The target was a DUF5615 domain-containing protein from a Pyrinomonadaceae bacterium, possibly a single domain of the full protein.

Target sequence: MKKKILLDHCLDWRLERYLPGHKVVTALDMGWDKVKNGALLSLAEGESFEVFITADQNLQYQQNLSGRTISIIVLVTQRNVLASLIPLAPKVLLTLETIQPGELVEVSA

Starting minibinder sequence: NQQQQEEEENEENVEDAKALAEIATLEEVIVFFIRYLEYVKENIKKMSKSEKKAAKKIIKLYAEAILKKQ

Backbone model:
Amino acid sequence: MKKKILLDHCLDWRLERYLPGHKVVTALDMGWDKVKNGALLSLAEGESFEVFITADQNLQYQQNLSGRTISIIVLVTQRNVLASLIPLAPKVLLTLETIQPGELVEVSA
Amino acid sequence: NQQQQEEEENEENVEDAKALAEIATLEEVIVFFIRYLEYVKENIKKMSKSEKKAAKKIIKLYAEAILKKQ
Repeated sequence: MKKKILLDHCLDWRLERYLPGHKVVTALDMGWDKVKNGALLSLAEGESFEVFITADQNLQYQQNLSGRTISIIVLVTQRNVLASLIPLAPKVLLTLETIQPGELVEVSA
Repeated sequence: NQQQQEEEENEENVEDAKALAEIATLEEVIVFFIRYLEYVKENIKKMSKSEKKAAKKIIKLYAEAILKKQ
């Protein structure tokens, strides 16, 4: 099922090229690049985003995800650069097929 | 100049697709292939000639990868 995906502003926007069949919008394009975690998730839910993709591995410890409709995919990589993110894309696509509302899934090489 | 930049970007996408198809599991390649076909179906009328050419190469790459990994 096609997902509406919010891409964290710290991730290279070109990552969307490797997530075909989904609607990807960056936090920067929404004007949310300065919005902090909990407020960001609430704004994203208000705009019917279904998945938030980020590299912030601390999000699960900072935010209570209970009752949230948005799901989170955390990209685990040593370097936050496109060349390091591209190899994760097949796993992200597979995860998007099964991820449930309010679920947080970590994706690593 | 814009046309040359688009062609270079599309060739990059083809090379990236090739590299990804090599490292991905069969299940991952199948999912990408299905989603990529959906993307092409939804966007084909808006795609440039260069984009259509790249899309054709990418579709062929993933189809071949699926057969090879079975």

All structures and effects described here came from computation, and none was measured in an experiment.

The first candidate carried V29A in helix 2 of the binder, and it ranked higher than the starting design. Neither valine nor alanine made a lasting contact with the target, so the contacts did not explain the gain. Alanine suits a helix better than the β-branched valine does, which may have helped the binder's own fold. This candidate became the parent, the best design so far and the base for further mutations.

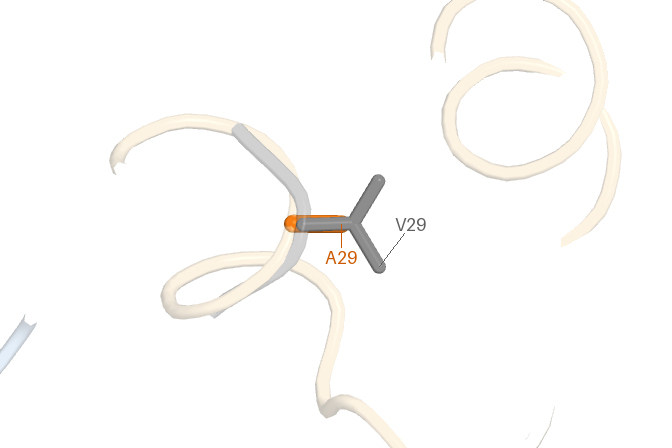
V29A, with the old side chain in gray and the new one in orange; target residues, blue in these close-ups, are too distant to be drawn here. Here and below, any dashes link polar atoms that lie close in one sampled model; the text goes by what most predictions agree on, which may be fewer bonds.

Y39W, farther along helix 2, was predicted to be harmless but brought no gain. Tyrosine lay against P20 in a loop of the target, and tryptophan did the same. Aromatic faces pair well with proline rings, and the smaller ring apparently already supplied what this spot could use. The parent kept Y39.

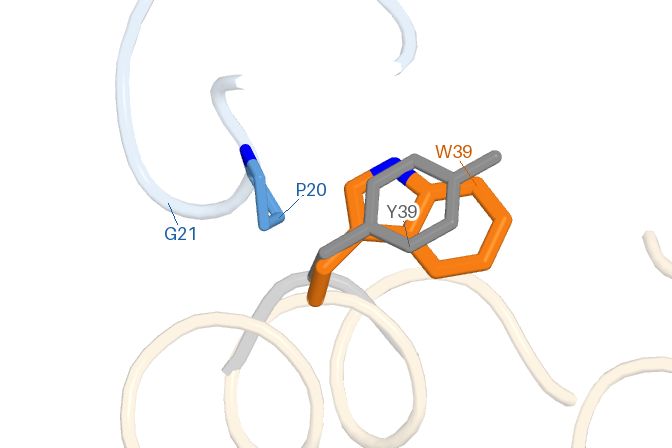
Y39W beside the target's P20 and G21.

The double mutation I23E/E28D was predicted to be very harmful and was dropped. In the parent, I23 in helix 1 rested on the target's P87, while E28 in helix 2 lay across P90, K91 and L94 and formed a salt bridge with K91. The candidate could not be placed on the target with confidence. One mutation put a charge at a nonpolar contact and the other shortened an acidic side chain, so either could have been responsible.

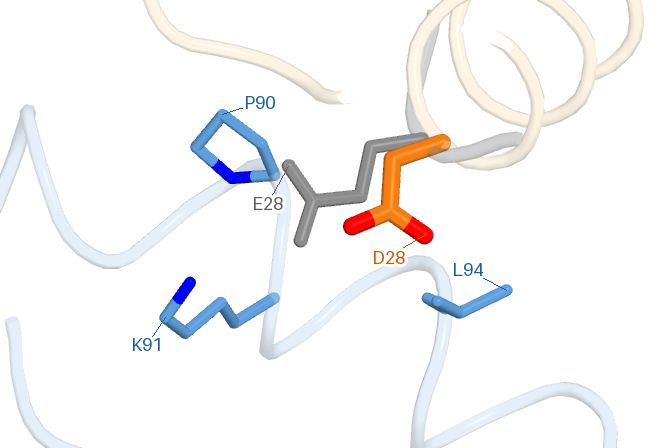
E28D, overlaid on the parent's pose, with the target's P90, K91 and L94.

With E27I/R35L, both in helix 2, the design ranked far lower, and no reliable binding mode emerged. E27 had only grazed the target's L94. R35, by contrast, had hydrogen-bonded to the target's backbone at M1, lain against M1, P20, G21 and H22, and formed a salt bridge with E97. Leucine can make neither polar interaction, so R35L was the likelier cause, although the pair did not separate the effects. Both mutations were discarded.

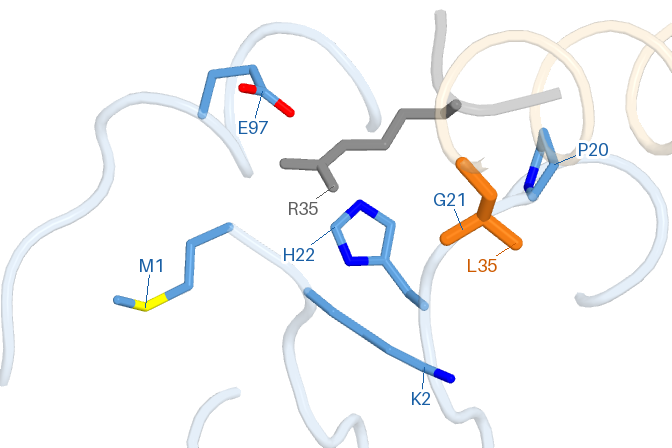
R35L, superposed on the parent's pose, among the target's M1, K2, P20, G21, H22 and E97.

Y62W, in helix 3, was expected to enhance affinity. Neither aromatic residue touched the target consistently, but elsewhere the binder's F32 gained a contact with the target's Y18. The larger ring may have adjusted the packing of the binder's helices and thereby the presentation of helix 2. W62 joined A29 in the new parent.

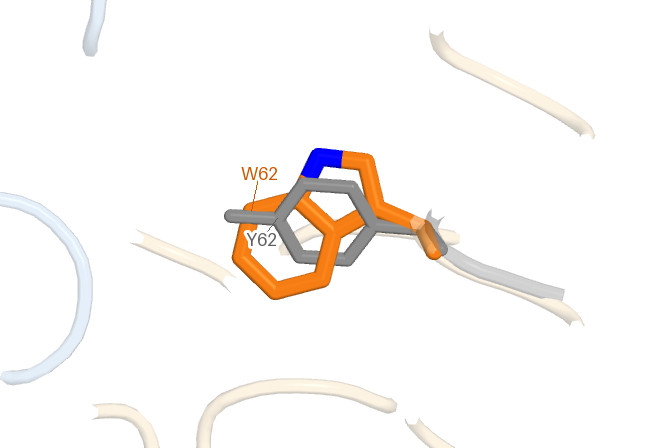
Y62W, with no target residue near enough to be drawn.

The next candidate, E27Y/Y36F, was predicted to destabilize the complex severely. On the parent's helix 2, E27 touched the target's L94 and Y36 touched its P20, but the candidate's position was too uncertain for new contacts to be read. A bulky ring might have fitted poorly at position 27, or the hydroxyl of Y36 might have mattered in a way the contacts did not show. The parent stayed as it was.

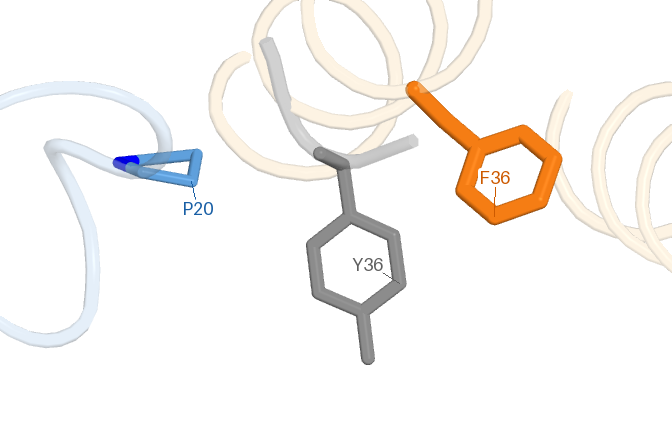
Y36F, laid over the parent's pose, next to the target's P20.

N13L/E27P ranked higher than the parent. In helix 1, N13 had scarcely reached the target's R17 and Y18, whereas leucine settled against both, plausibly because its nonpolar side chain suited the tyrosine ring and the hydrocarbon part of the arginine. Proline at position 27 preserved the contact with the target's L94. It sat near the start of helix 2, where a helix accommodates proline most easily. The gain could not be assigned to either mutation alone, and both were carried forward.

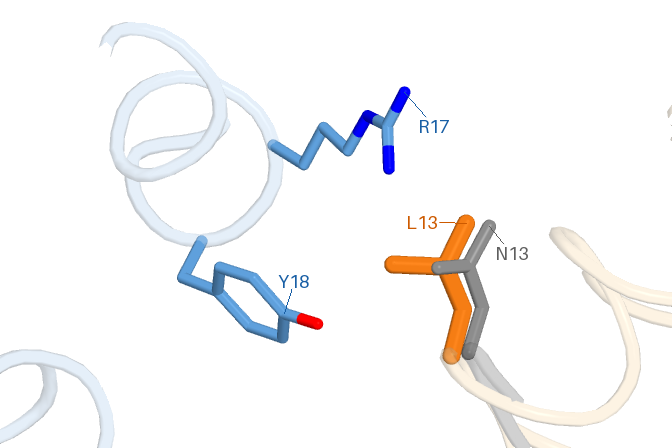
N13L with the target's R17 and Y18.

Changing that leucine again, with L13Y, left the ranking about where it was. Tyrosine also packed against the target's R17 and Y18 and added a hydrogen bond to the backbone of R17. An exposed hydrogen bond competes with water, which may be why it brought no net benefit. L13 was retained.

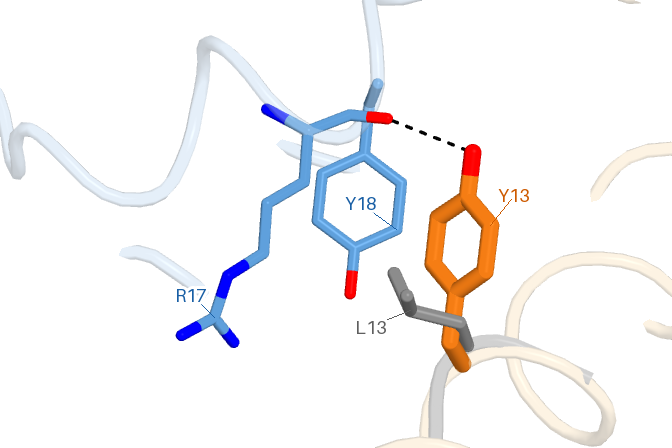
L13Y alongside the target's R17 and Y18.

E42T, in helix 2, was predicted to be harmless. Glutamate had formed a salt bridge with the target's K2, and the short, neutral threonine made no persistent contact in its place. This ion pair at the end of the binding surface therefore seemed to contribute little. With nothing gained, the parent kept E42.

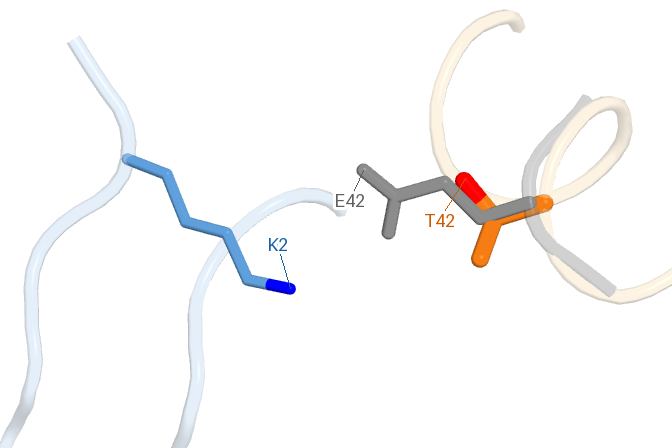
E42T near the target's K2.

F32E/R35K was expected to reduce affinity sharply, and the candidate had no dependable placement on the target. In helix 2, F32 had packed among the target's Y18, P20, P90 and L93, a largely nonpolar setting in which a carboxylate would probably be costly to bury. Lysine preserved the charge of R35 but lacked the flat guanidinium group that can bond in several directions, and arginine had reached both M1 and E97 of the target. Either mutation could have done the damage, and neither was kept.

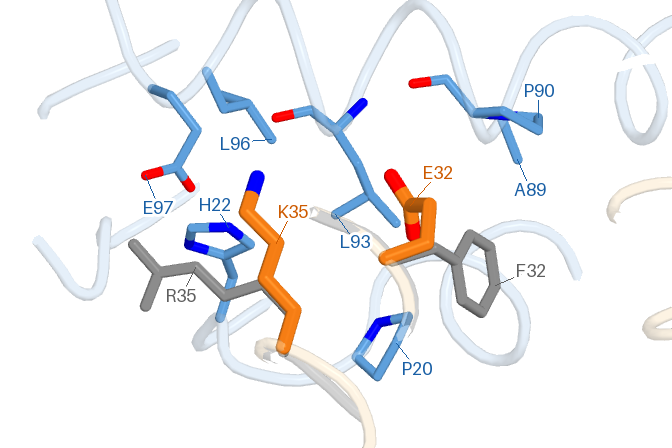
F32E and R35K, overlaid on the parent's pose, with target residues including P20, H22, P90, L93 and E97.

The single mutation F32M ranked about level with the parent. Methionine held on to the target's P90 and L93 but no longer reached Y18 or P20. Meanwhile the binder's R35 picked up a contact with the target's L93, and its E28 lost the salt bridge to K91. Position 32 thus appeared to accept a sizeable nonpolar side chain without requiring an aromatic one. F32 remained in the parent.

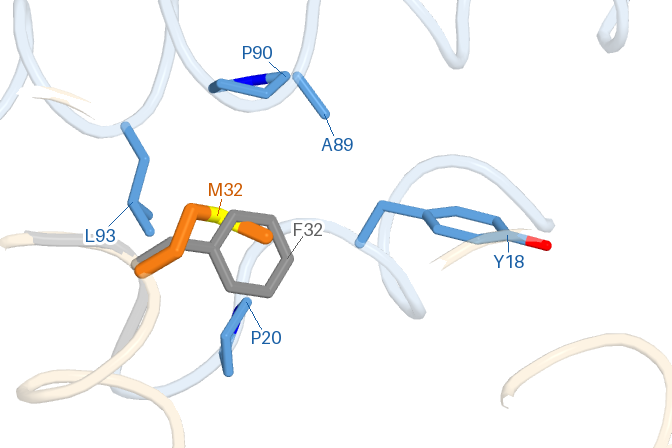
F32M among the target's Y18, P20, A89, P90 and L93.

E28D, now on its own, was predicted to be very harmful and was rejected. Glutamate had spanned the target's P90, K91 and L94 and paired with the charge of K91, whereas aspartate left the complex without a trustworthy arrangement. The charge was unchanged, so the missing methylene group probably mattered, through reach, packing or aspartate's poorer fit in a helix. E28D might also have been enough to account for the earlier I23E/E28D result, leaving the effect of I23E unknown.

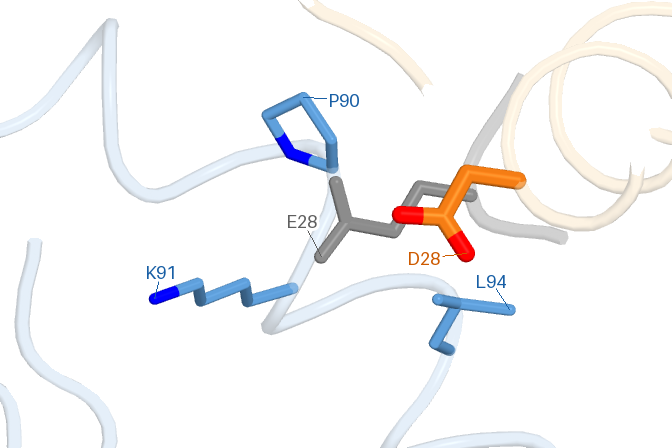
E28D with the target's P90, K91 and L94.

V31P placed the design far lower in the ranking. Valine had nestled against L93, L94 and E97 on a helix of the target, and with proline no convincing complex was predicted. Unlike position 27, position 31 lay beyond the first turn of helix 2, where the backbone needs the amide hydrogen that proline lacks. A distorted helix could have displaced the binder's E28, F32 and R35 as well. The parent kept V31.

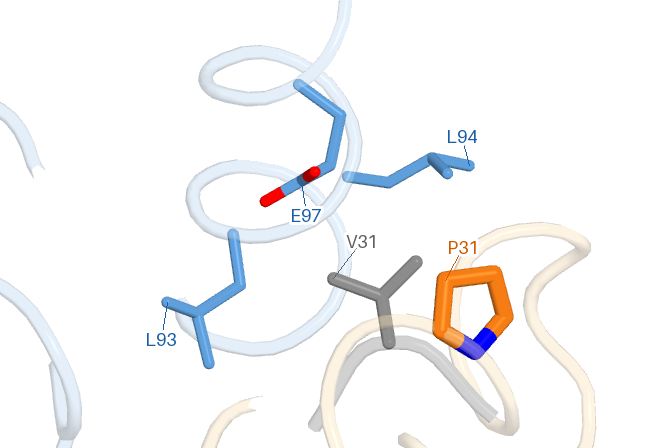
V31P, superposed on the parent's pose, facing the target's L93, L94 and E97.

For A24W, in the loop between helices 1 and 2, the prediction was a strongly destabilized complex. Alanine had sat against the target's P90, and the tryptophan candidate could not be positioned reliably. Although aromatic rings often favor proline, this site probably had room for little more than a methyl group. A24 stayed.

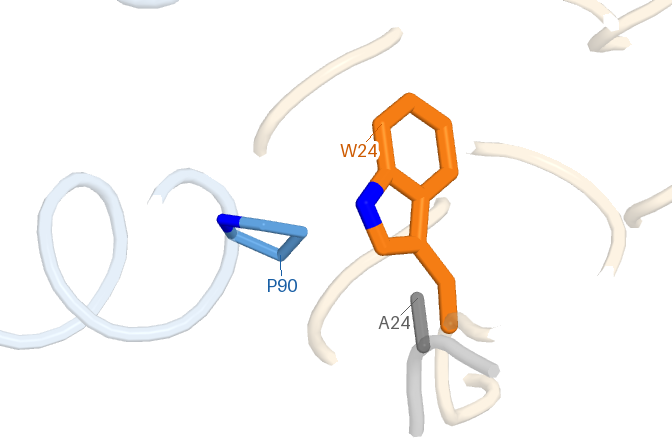
A24W next to the target's P90.

V31S/R35K, both in helix 2, was expected to reduce affinity greatly. Serine hydrogen-bonded to the target's E97 but gave up valine's packing against L93, L94 and E97. Lysine still bonded to the backbone of the target's M1 and touched P20 and G21, but it lost the salt bridge to E97 and the packing on M1 and H22. The binder's P27 also came away from the target's L94, and its F32 from P90. The new hydrogen bond apparently could not offset this broad loosening, though the share due to each mutation was unknown. The candidate was set aside.

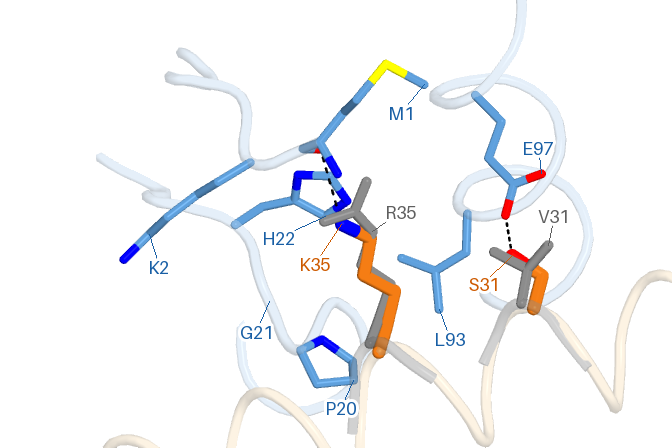
V31S and R35K with the target's M1, K2, P20, G21, H22, L93 and E97.

D16N/Y36F ranked lower and was not adopted. In helix 1, asparagine maintained aspartate's hydrogen bond and packing with the target's Y18 and also touched I86. Phenylalanine lay against the target's P20, as tyrosine had. The contact that disappeared was elsewhere, between the binder's F32 and the target's P90, so the mutated residues' own contacts did not explain the decline.

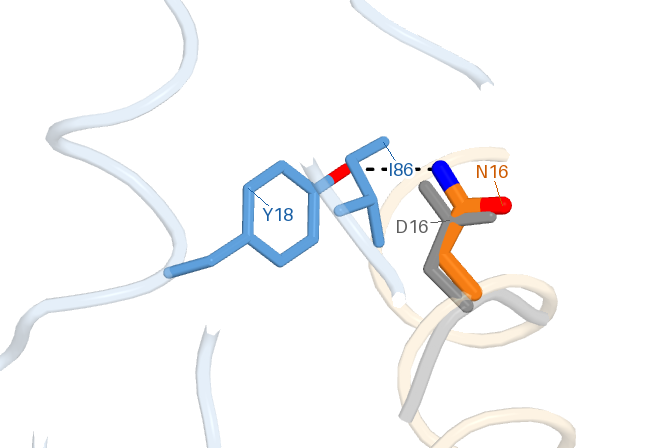
D16N beside the target's Y18 and I86.

D16H was predicted to be harmless, with no advantage over the parent, which kept D16. Like asparagine, histidine hydrogen-bonded to the target's Y18 and packed against Y18 and I86. A negative charge thus seemed unnecessary at position 16. This cast some suspicion on Y36F in the preceding pair, but histidine is not asparagine, and Y36F had not been tested alone.

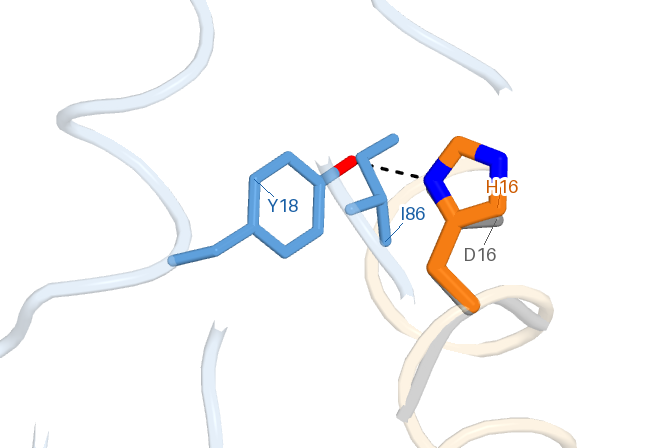
D16H beside the target's Y18 and I86.

E28Q was predicted to destabilize the complex markedly and was discarded. The binder shifted on the target, and glutamine made no stable contact where glutamate had engaged P90, K91 and L94. Since the two side chains are nearly the same size, the result pointed to charge, just as E28D had pointed to length. The salt bridge to the target's K91 was probably not the whole explanation, however, because F32M had lost it at no apparent cost.

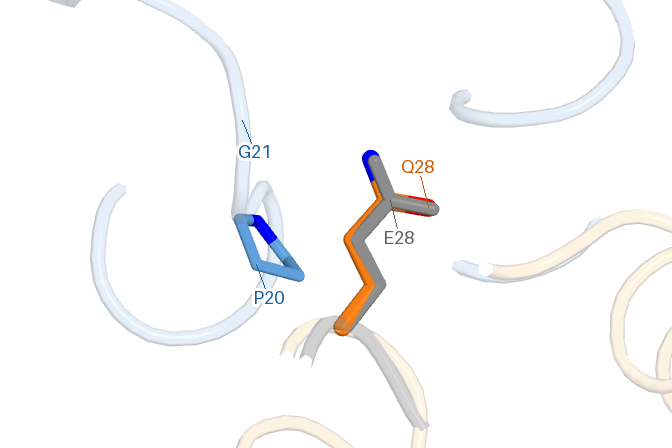
E28Q, with the parent laid onto the candidate's pose and the target's P20 and G21 drawn.

The candidate with Y36R, in helix 2, ranked far lower. Arginine still touched the target's P20 and added a hydrogen bond to the backbone of R17. Farther along the interface, however, the binder's E28 lost its salt bridge with the target's K91, and its V31 parted from L94. The flexible, charged side chain may have seated helix 2 differently than the tyrosine ring did, gaining a local bond at the expense of contacts with the target's helix. The parent kept Y36.

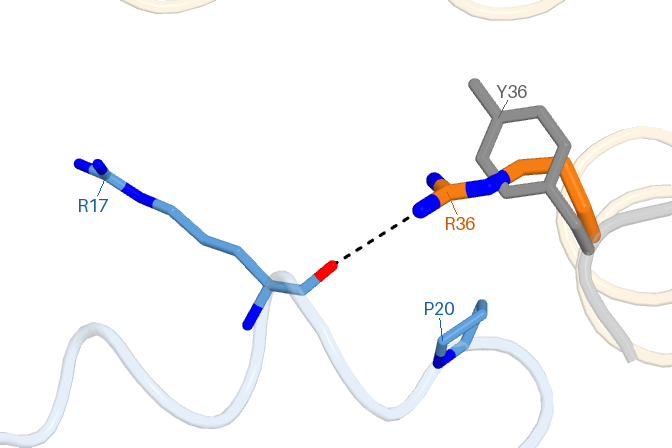
Y36R with the target's R17 and P20.

The best design overall was N13L/E27P/V29A/Y62W. It ranked far higher than the starting design, and its interface was predicted with confidence.

Final sequence: NQQQQEEEENEELVEDAKALAEIATLPEAIVFFIRYLEYVKENIKKMSKSEKKAAKKIIKLWAEAILKKQ

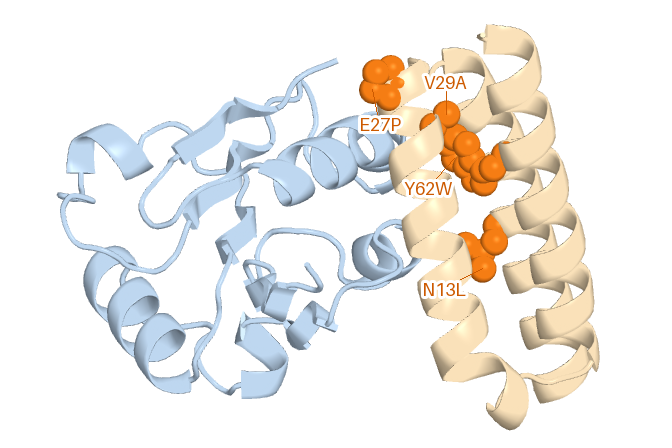
The whole final complex, with the target in pale blue, the binder in pale orange and the side chains that differ from the start as orange spheres.

The predictions favored a binder with an unbroken helix 2 running from the target's P90–E97 stretch to its P20 loop. On the binder, they favored glutamate at position 28, for both its length and its charge, and a sizeable nonpolar residue at 32, where phenylalanine and methionine served about equally. Valine at 31 and arginine at 35 also appeared to carry the interface, although the evidence for R35 came only from double mutations. Position 24 suited a small side chain against the target's P90, position 36 suited tyrosine against P20, and position 39 accepted tyrosine or tryptophan.

On helix 1, leucine or tyrosine at 13 covered the target's R17 and Y18, aspartate or histidine at 16 bonded to Y18, and the nonpolar L20 and I23 lay against the target's helix around P87. Proline fitted at binder position 27, and the salt bridge from E42 was dispensable. Alanine at 29 and tryptophan at 62 were favored despite having no steady contact with the target. The predictions argued against bulk at 24, a shorter or neutral substitute for E28, proline at 31 and arginine at 36, and more generally against trading nonpolar packing for an extra hydrogen bond.